A proline, set in a strand just past a methionine and a phenylalanine, was the most distinctive residue at this site on ribosome maturation factor RimM from Eubacteriales. Around it lay valines, alanines and several charged side chains.

Target sequence: MLIIGKIVKAQGIKGEVKIIPITDDVLRFNKLKKATVKGQEMTVESSRVQNDCAYVKFKGVDTRNDAELLQNEYVSVAREDAVKLPENTWFIVDILGSKVFVDDKEIGTLTDVMQNAAVDVYVVSDGKNETMFPALKDLIKNVDIDKKTITLDGKRFKEVAVEQV

The starting binder was a helical miniprotein: RFEALIDFLEEFFPGNADARRLIRMMRFFEQHAEKNPGSESDEDRRDFEYSRRYAEREYRRFIAQ

The structures and binding changes below were all computed, and none was confirmed by measurement. Every mutation was in the binder, whose second and third helices faced the site. Residues numbered above 100 belong to the target, and lower numbers to the binder unless stated otherwise. Each variant was compared with the parent sequence, meaning the best design up to that point.

## R24K, N36H and Y54D

Arg24, in helix 2, formed salt bridges with Asp112 and Glu130 and lay against Met114 and Met132. Loop residue Asn36 hydrogen-bonded to the Glu159 backbone, and Tyr54, in helix 3, rested on Asn116 and Ala117. The variant was predicted to outperform the starting design and became the parent sequence.

Lys24 gave up Asp112 but kept its other partners and added Val123. His36 extended the loop's hydrogen bonding to the Ala161 backbone, and Asp54 bonded to that of Ala117. Better pairing with exposed backbone may have helped, though no mutation could be credited alone.

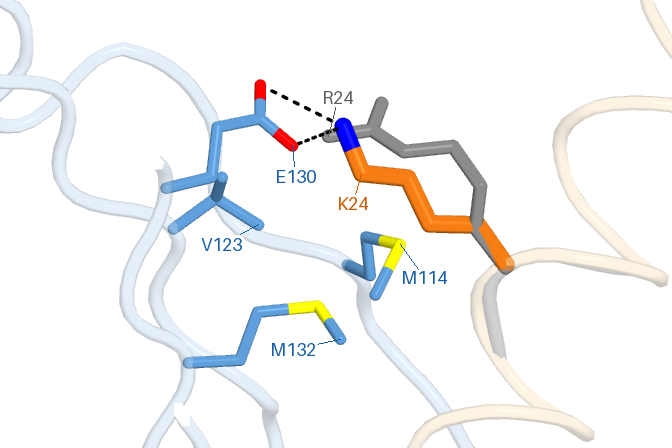
R24K beside target Met114, Val123, Glu130 and Met132, with the old side chain gray, the new one orange and target residues blue. Here and below, any dashes link polar atoms that lie close in one sampled model; the description keeps to bonds found in a majority of the models.

## H32L and D47L

His32, in helix 2, touched Val160, while Asp47, in helix 3, lay against Ala118. The variant was predicted to bind more avidly than the parent sequence, and both leucines were carried forward.

Leu32 contacted Val160 and Val162, Leu47 contacted Ala118 and Val119, and Phe29 settled against Val119 and Val121. These greasy surfaces offer polar side chains little in return for shedding water, which probably favored leucine.

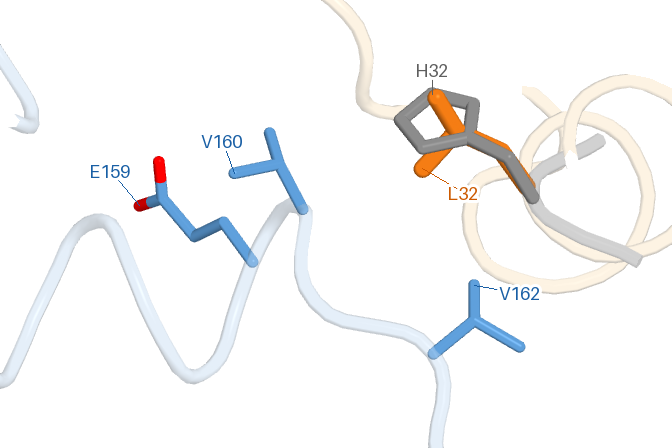
H32L with target Glu159, Val160 and Val162.

## M25S and D44G

Met25, in helix 2, lay across Met114, Asn116 and Val121, and Asp44, in helix 3, paired with Arg156. For this variant, the modelled interface bound far worse, so it was dropped.

Ser25 only grazed the target and Gly44 made no lasting contact. The binder shifted, and Phe48 left Pro134 and Leu136. Glu43 took over the Arg156 salt bridge, apparently without making up for the lost packing or for glycine's tendency to loosen a helix.

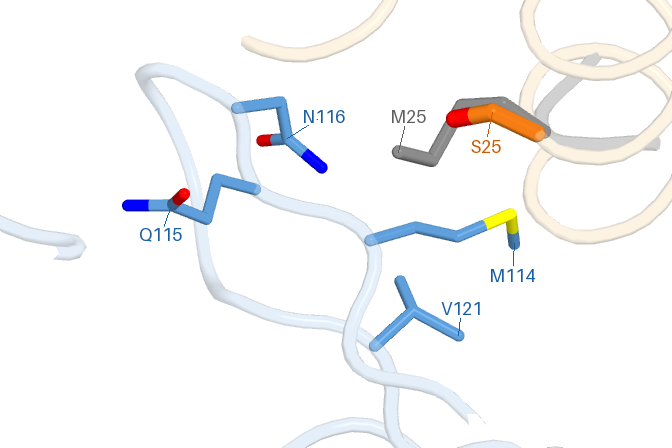
M25S with target Met114, Gln115, Asn116 and Val121.

## L32K and K35Y

Leu32 sat on Val160 and Val162, and Lys35, further along helix 2, hydrogen-bonded to the backbone of Lys158 and Ala161. The variant was predicted to underperform the parent sequence by a wide margin.

Lys32 kept Val160 and bonded to the Glu159 backbone but lost Val162, while Tyr35 found no stable partner. Placing a charge against the valines was a plausible cost, though the two mutations were not separated.

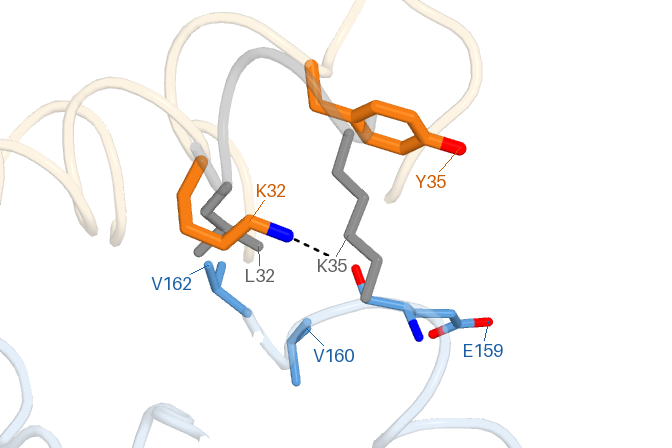
L32K and K35Y near target Glu159, Val160 and Val162.

## F28T, Q31H and L32M

Phe28, in helix 2, nestled among Val121, Met132, Phe133, Pro134 and Val162. Gln31 touched Val162 and hydrogen-bonded to Gln164, and Leu32 covered Val160 and Val162. The variant was expected to bind much less avidly than the parent sequence.

Thr28 lost Met132 and Val162, and the binder moved, with His31 bonding to the Glu159 backbone and Met32 turning to Pro134. Threonine was probably too small to replace a ring in this hydrophobic cluster, although the other mutations may have contributed.

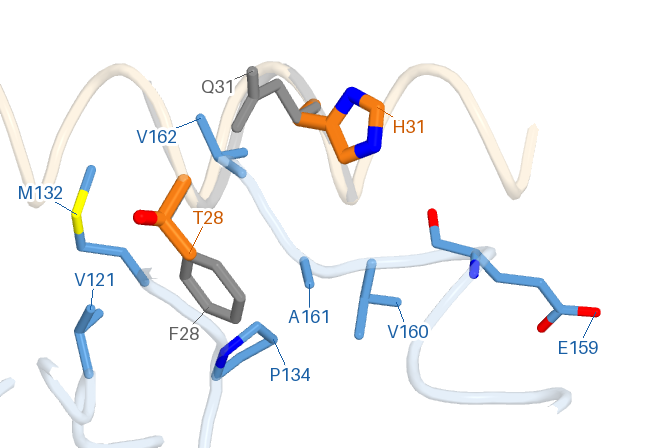
F28T and Q31H among target Val121, Met132, Pro134 and Glu159 through Val162.

## Q31R and Y50A

Gln31 contacted Val162 and Gln164, and Tyr50, in helix 3, rested on Ala117 and Ala118. Here the computed interface bound better, and the variant became the parent sequence.

Arg31 stayed on Val162 without the Gln164 hydrogen bond, Ala50 only brushed Ala118, and Phe28 gained Val165. These contacts did not clearly explain the improvement. Both new residues favor helices, which may have mattered.

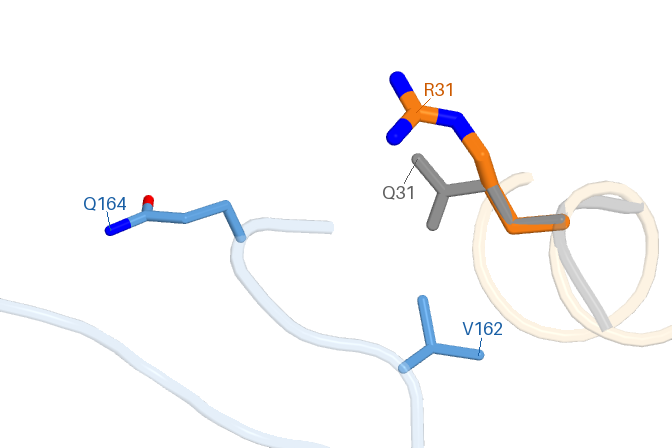
Q31R with target Val162 and Gln164.

## D18E and K35E

Asp18, in helix 2, had no consistent target contact, and Lys35 bonded to the Lys158 and Ala161 backbone. The variant was predicted to perform like the parent sequence, which was retained.

Glu18 stayed unengaged and Glu35 merely skimmed Ala161 and Val162. His36 picked up the backbone bonds that Lys35 had made, which may explain why the charge reversal was tolerated.

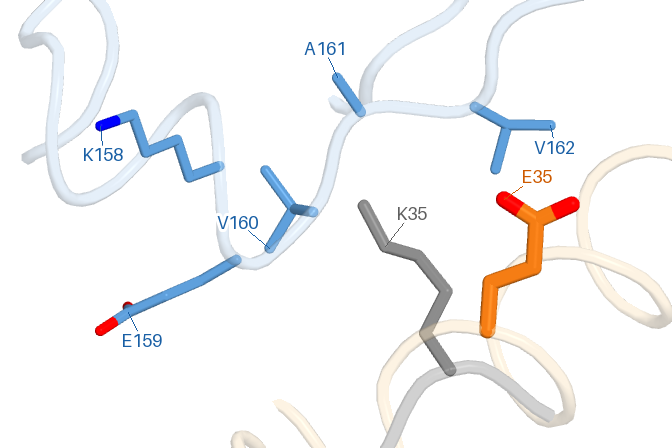
K35E along target Lys158 through Val162.

## S51A and E58A

In helix 3, Ser51 made a backbone hydrogen bond with Asn116, while Glu58 had no regular partner on the target. The variant was expected to bind about as well as the parent sequence and was not adopted.

Ala51 kept the bond and Ala58 remained out of contact, suggesting that the serine hydroxyl contributed little.

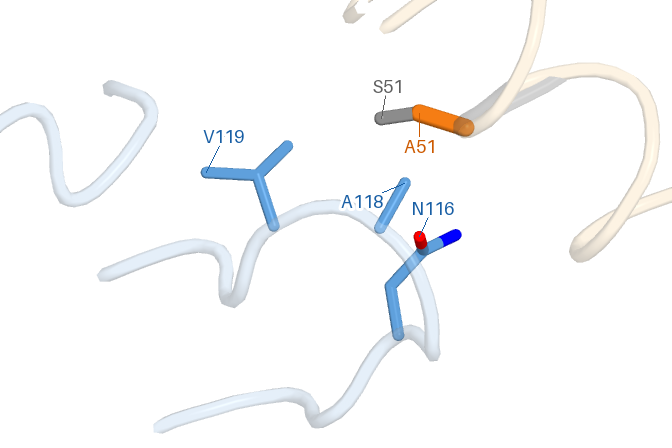
S51A with target Asn116, Ala118 and Val119.

## D18E, K35E and S51A

This combination replaced the unengaged Asp18 and the hydrogen-bonding Lys35 and Ser51. The modelled interface bound no differently, so the parent sequence stood.

Ala51 again kept its bond, and His36 bonded to the Lys158 backbone as Glu35 let go. Glu18 formed a salt bridge with the target's Lys18, but Arg21 came near the target's Lys6, and the attraction and repulsion may have offset each other.

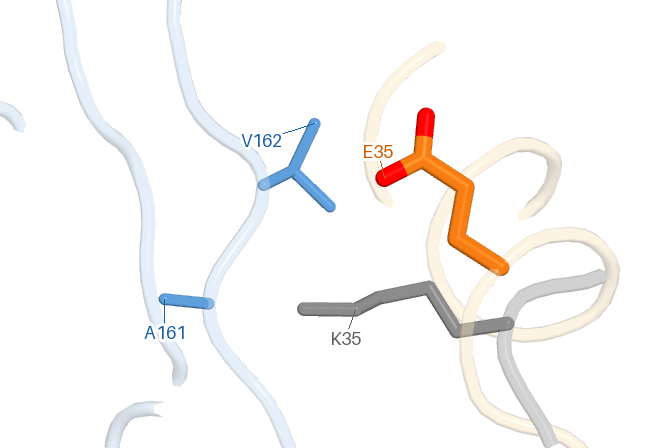
K35E beside target Ala161 and Val162.

## A50G and D54E

Ala50 lightly touched Ala118, while Asp54 lay against Asn116 and Ala117, hydrogen-bonding to the former and to the backbone of the latter. The variant was predicted to underperform the parent sequence.

Glu54 still touched Ala117 but lost the hydrogen bonds, perhaps because its extra methylene carried the carboxylate too far. Gly50 brushed Ala118 as before, though it may have weakened the helix.

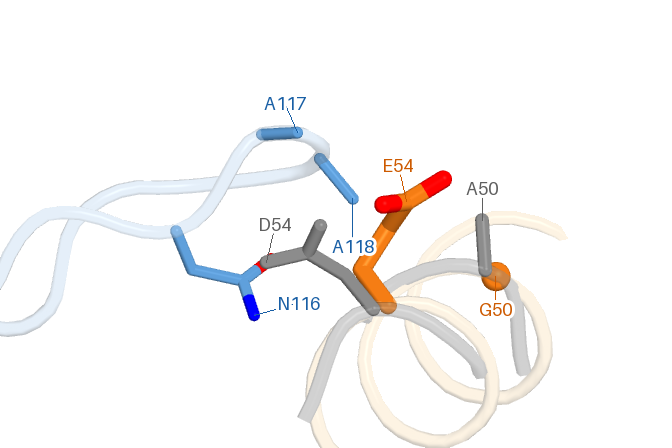
D54E and A50G against target Asn116, Ala117 and Ala118.

## D18E and E58A

Neither Asp18 nor Glu58 made sustained contact with the target. The variant was expected to bind less avidly than the parent sequence.

Glu18 reached the target's Val8 and Lys18, Arg21 approached the target's Lys6, and Ala58 stayed free. Meanwhile Met25 lost Val121, and Phe48 lost Pro134 and Leu136. Peripheral contacts may have come at the expense of central packing, but each mutation had appeared in neutral variants, so the cause was uncertain.

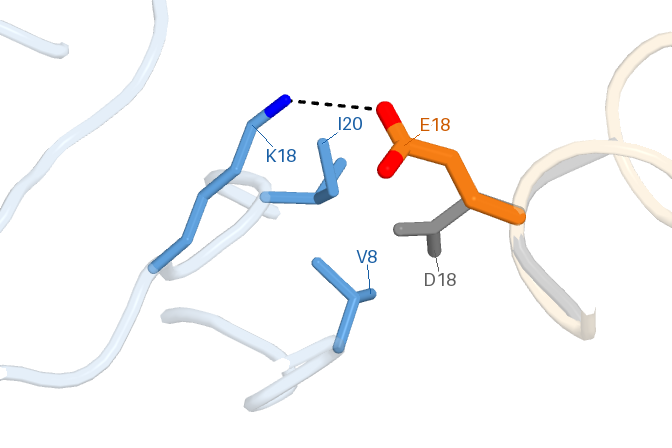
D18E with target Val8, Lys18 and Ile20.

## F12D and S51A

Phe12, in helix 1, lay outside the interface, and Ser51 had its backbone bond with Asn116. The computed interface bound much as before, and the parent sequence was kept.

Asp12 was equally unengaged and Ala51 preserved the bond. Even a drastic swap seemed tolerable at this position away from the target, although that said little about the binder's own stability.

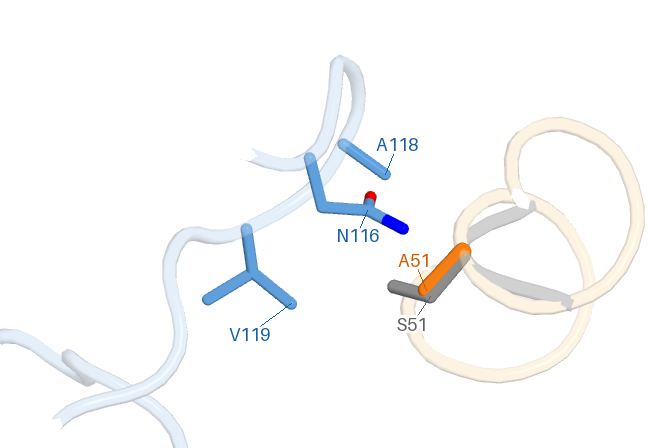
S51A near target Asn116, Ala118 and Val119.

## F29E and K35R

Phe29, in helix 2, covered Val119 and Val121, and Lys35 bonded to the Lys158 and Ala161 backbone. Predictions placed this variant below the parent sequence.

Arg35 preserved those bonds and also leaned on Ala161. Glu29, however, lost the valines, and Phe48 slipped off Pro134 and Leu136. Trading a ring for a carboxylate beside a hydrophobic patch was the likelier culprit.

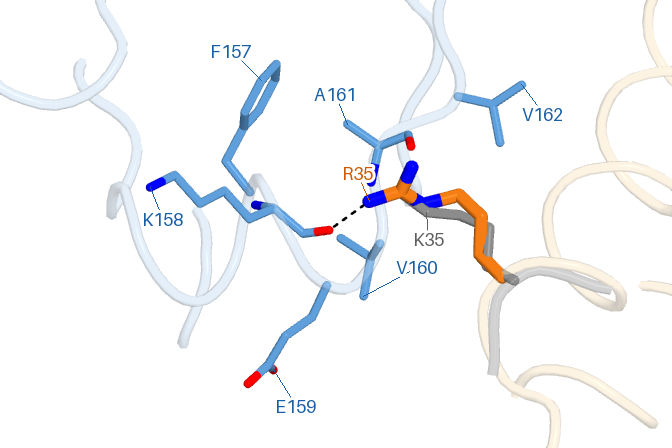
K35R along target Phe157 through Val162.

## K24R and L32Q

Lys24 paired with Glu130 and lay across Met114 and Met132, while Leu32 rested on Val160. The variant was predicted to bind less avidly than the parent sequence.

Arg24 restored the starting design's salt bridge to Asp112, but Gln32 made only glancing contact with Glu159, Val160 and Val162. Added charge pairing apparently could not replace hydrophobic packing, although arginine itself may also have been a poorer fit.

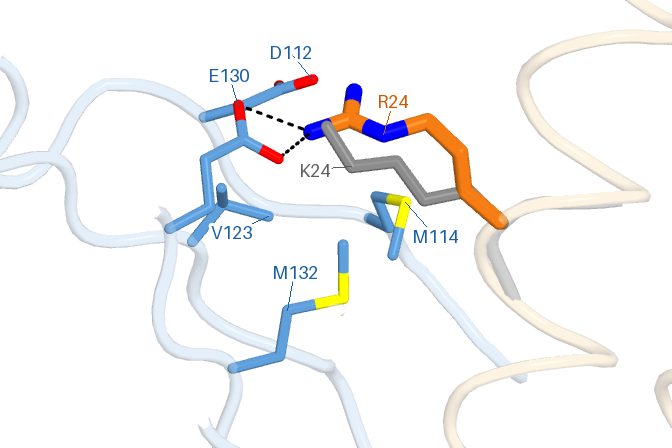
K24R with target Asp112, Met114, Val123, Glu130 and Met132.

## L47F, F48I and D54E

Along helix 3, Leu47 touched Ala118 and Val119, Phe48 covered Pro134 and Leu136, and Asp54 bonded to Asn116 and Ala117. For this variant, the predicted interface bound worse.

Phe47 took over Pro134 and Leu136, leaving the former partners of Leu47, while Ile48 fell out of contact. Glu54 again lacked the hydrogen bonds, and Ser51 lost its own. Moving the ring seemed to preserve one patch while loosening the hold on the neighboring target loop.

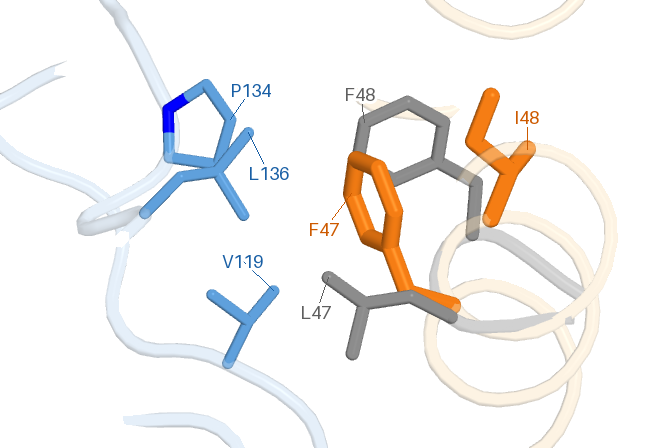
L47F and F48I with target Val119, Pro134 and Leu136.

## K35L and F48L

Lys35 bonded to the Lys158 and Ala161 backbone, and Phe48 lay on Pro134 and Leu136. The variant was predicted to fall far short of the parent sequence.

Leu35 scarcely reached Ala161 and Val162, and Leu48 held no stable contact. Since glutamate had been tolerated at 35, losing the ring at 48 was the stronger suspect. However, His36 gained no compensating bonds this time, so both mutations may have counted.

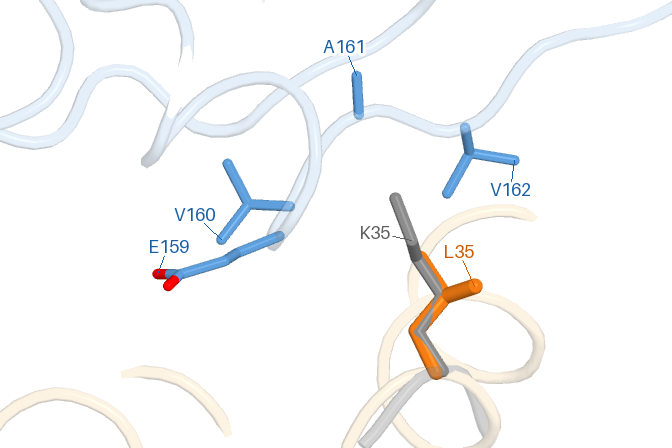
K35L beside target Glu159 through Val162.

## R21Q and K24Y

Arg21, in helix 2, formed a salt bridge with Asp112, and Lys24 paired with Glu130 while lying on Met114 and Met132. The variant was expected to bind far less avidly than the parent sequence.

Gln21 touched Met114 and Tyr24 kept the methionines, but the salt bridges were gone. Because packing survived, the result suggested that this acidic edge needed positive charge.

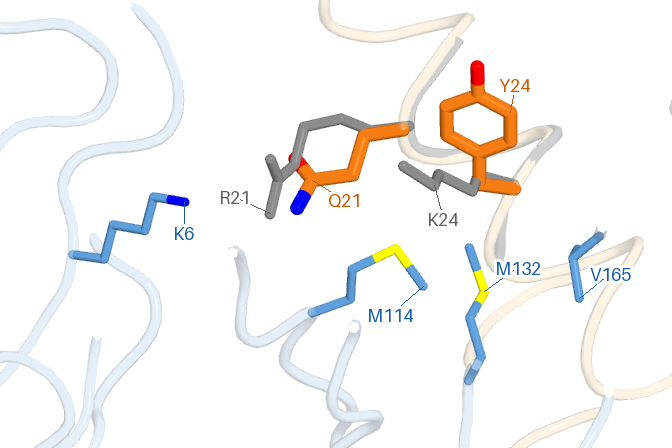
K24Y and R21Q with target Lys6, Met114, Met132 and Val165.

## What the predictions favored

The best design overall was the Q31R and Y50A variant, which also carried R24K, H32L, N36H, D47L and Y54D. It had a confidently modelled interface and was predicted to bind far better than the starting design.

Final sequence: RFEALIDFLEEFFPGNADARRLIKMMRFFERLAEKHPGSESDEDRRLFEASRRDAEREYRRFIAQ

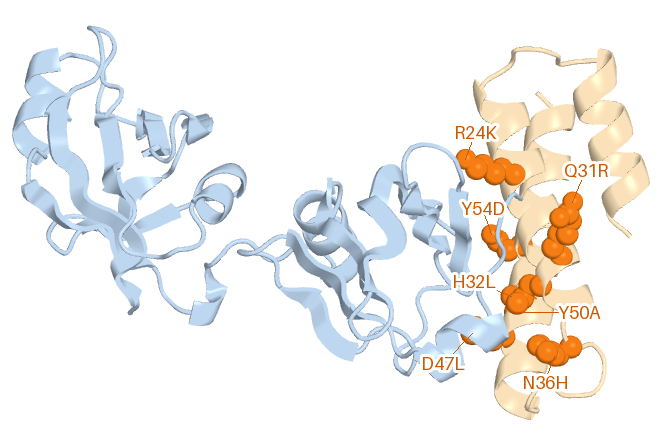
The final complex, with the target pale blue, the binder pale orange and side chains that differ from the start as orange spheres.

Most mutations were tested in groups, so individual preferences remained inferences. The predictions favored a hydrophobic center, with phenylalanine at binder position 28 against Met132, Phe133 and Pro134, at 29 over Val119 and Val121, and at 48 on Pro134 and Leu136. Around these they favored Met25 on Met114 and Val121, Leu32 on Val160, and Leu47 on Ala118 and Val119.

At the rim they favored positive side chains at 21 and 24, facing Asp112 and Glu130, and a short aspartate at 54 for Asn116 and Ala117. The best design also paired Asp44 with Arg156 and held the stretch from Lys158 to Val162 with Arg31, Lys35 and His36. Positions 12 and 51 looked permissive, and 35 tolerated glutamate.

The predictions disfavored variants that shrank the central side chains, put polar groups on the valines, introduced helical glycines or removed the positive charges facing the acidic edge. New peripheral salt bridges brought no predicted rescue when central packing was lost.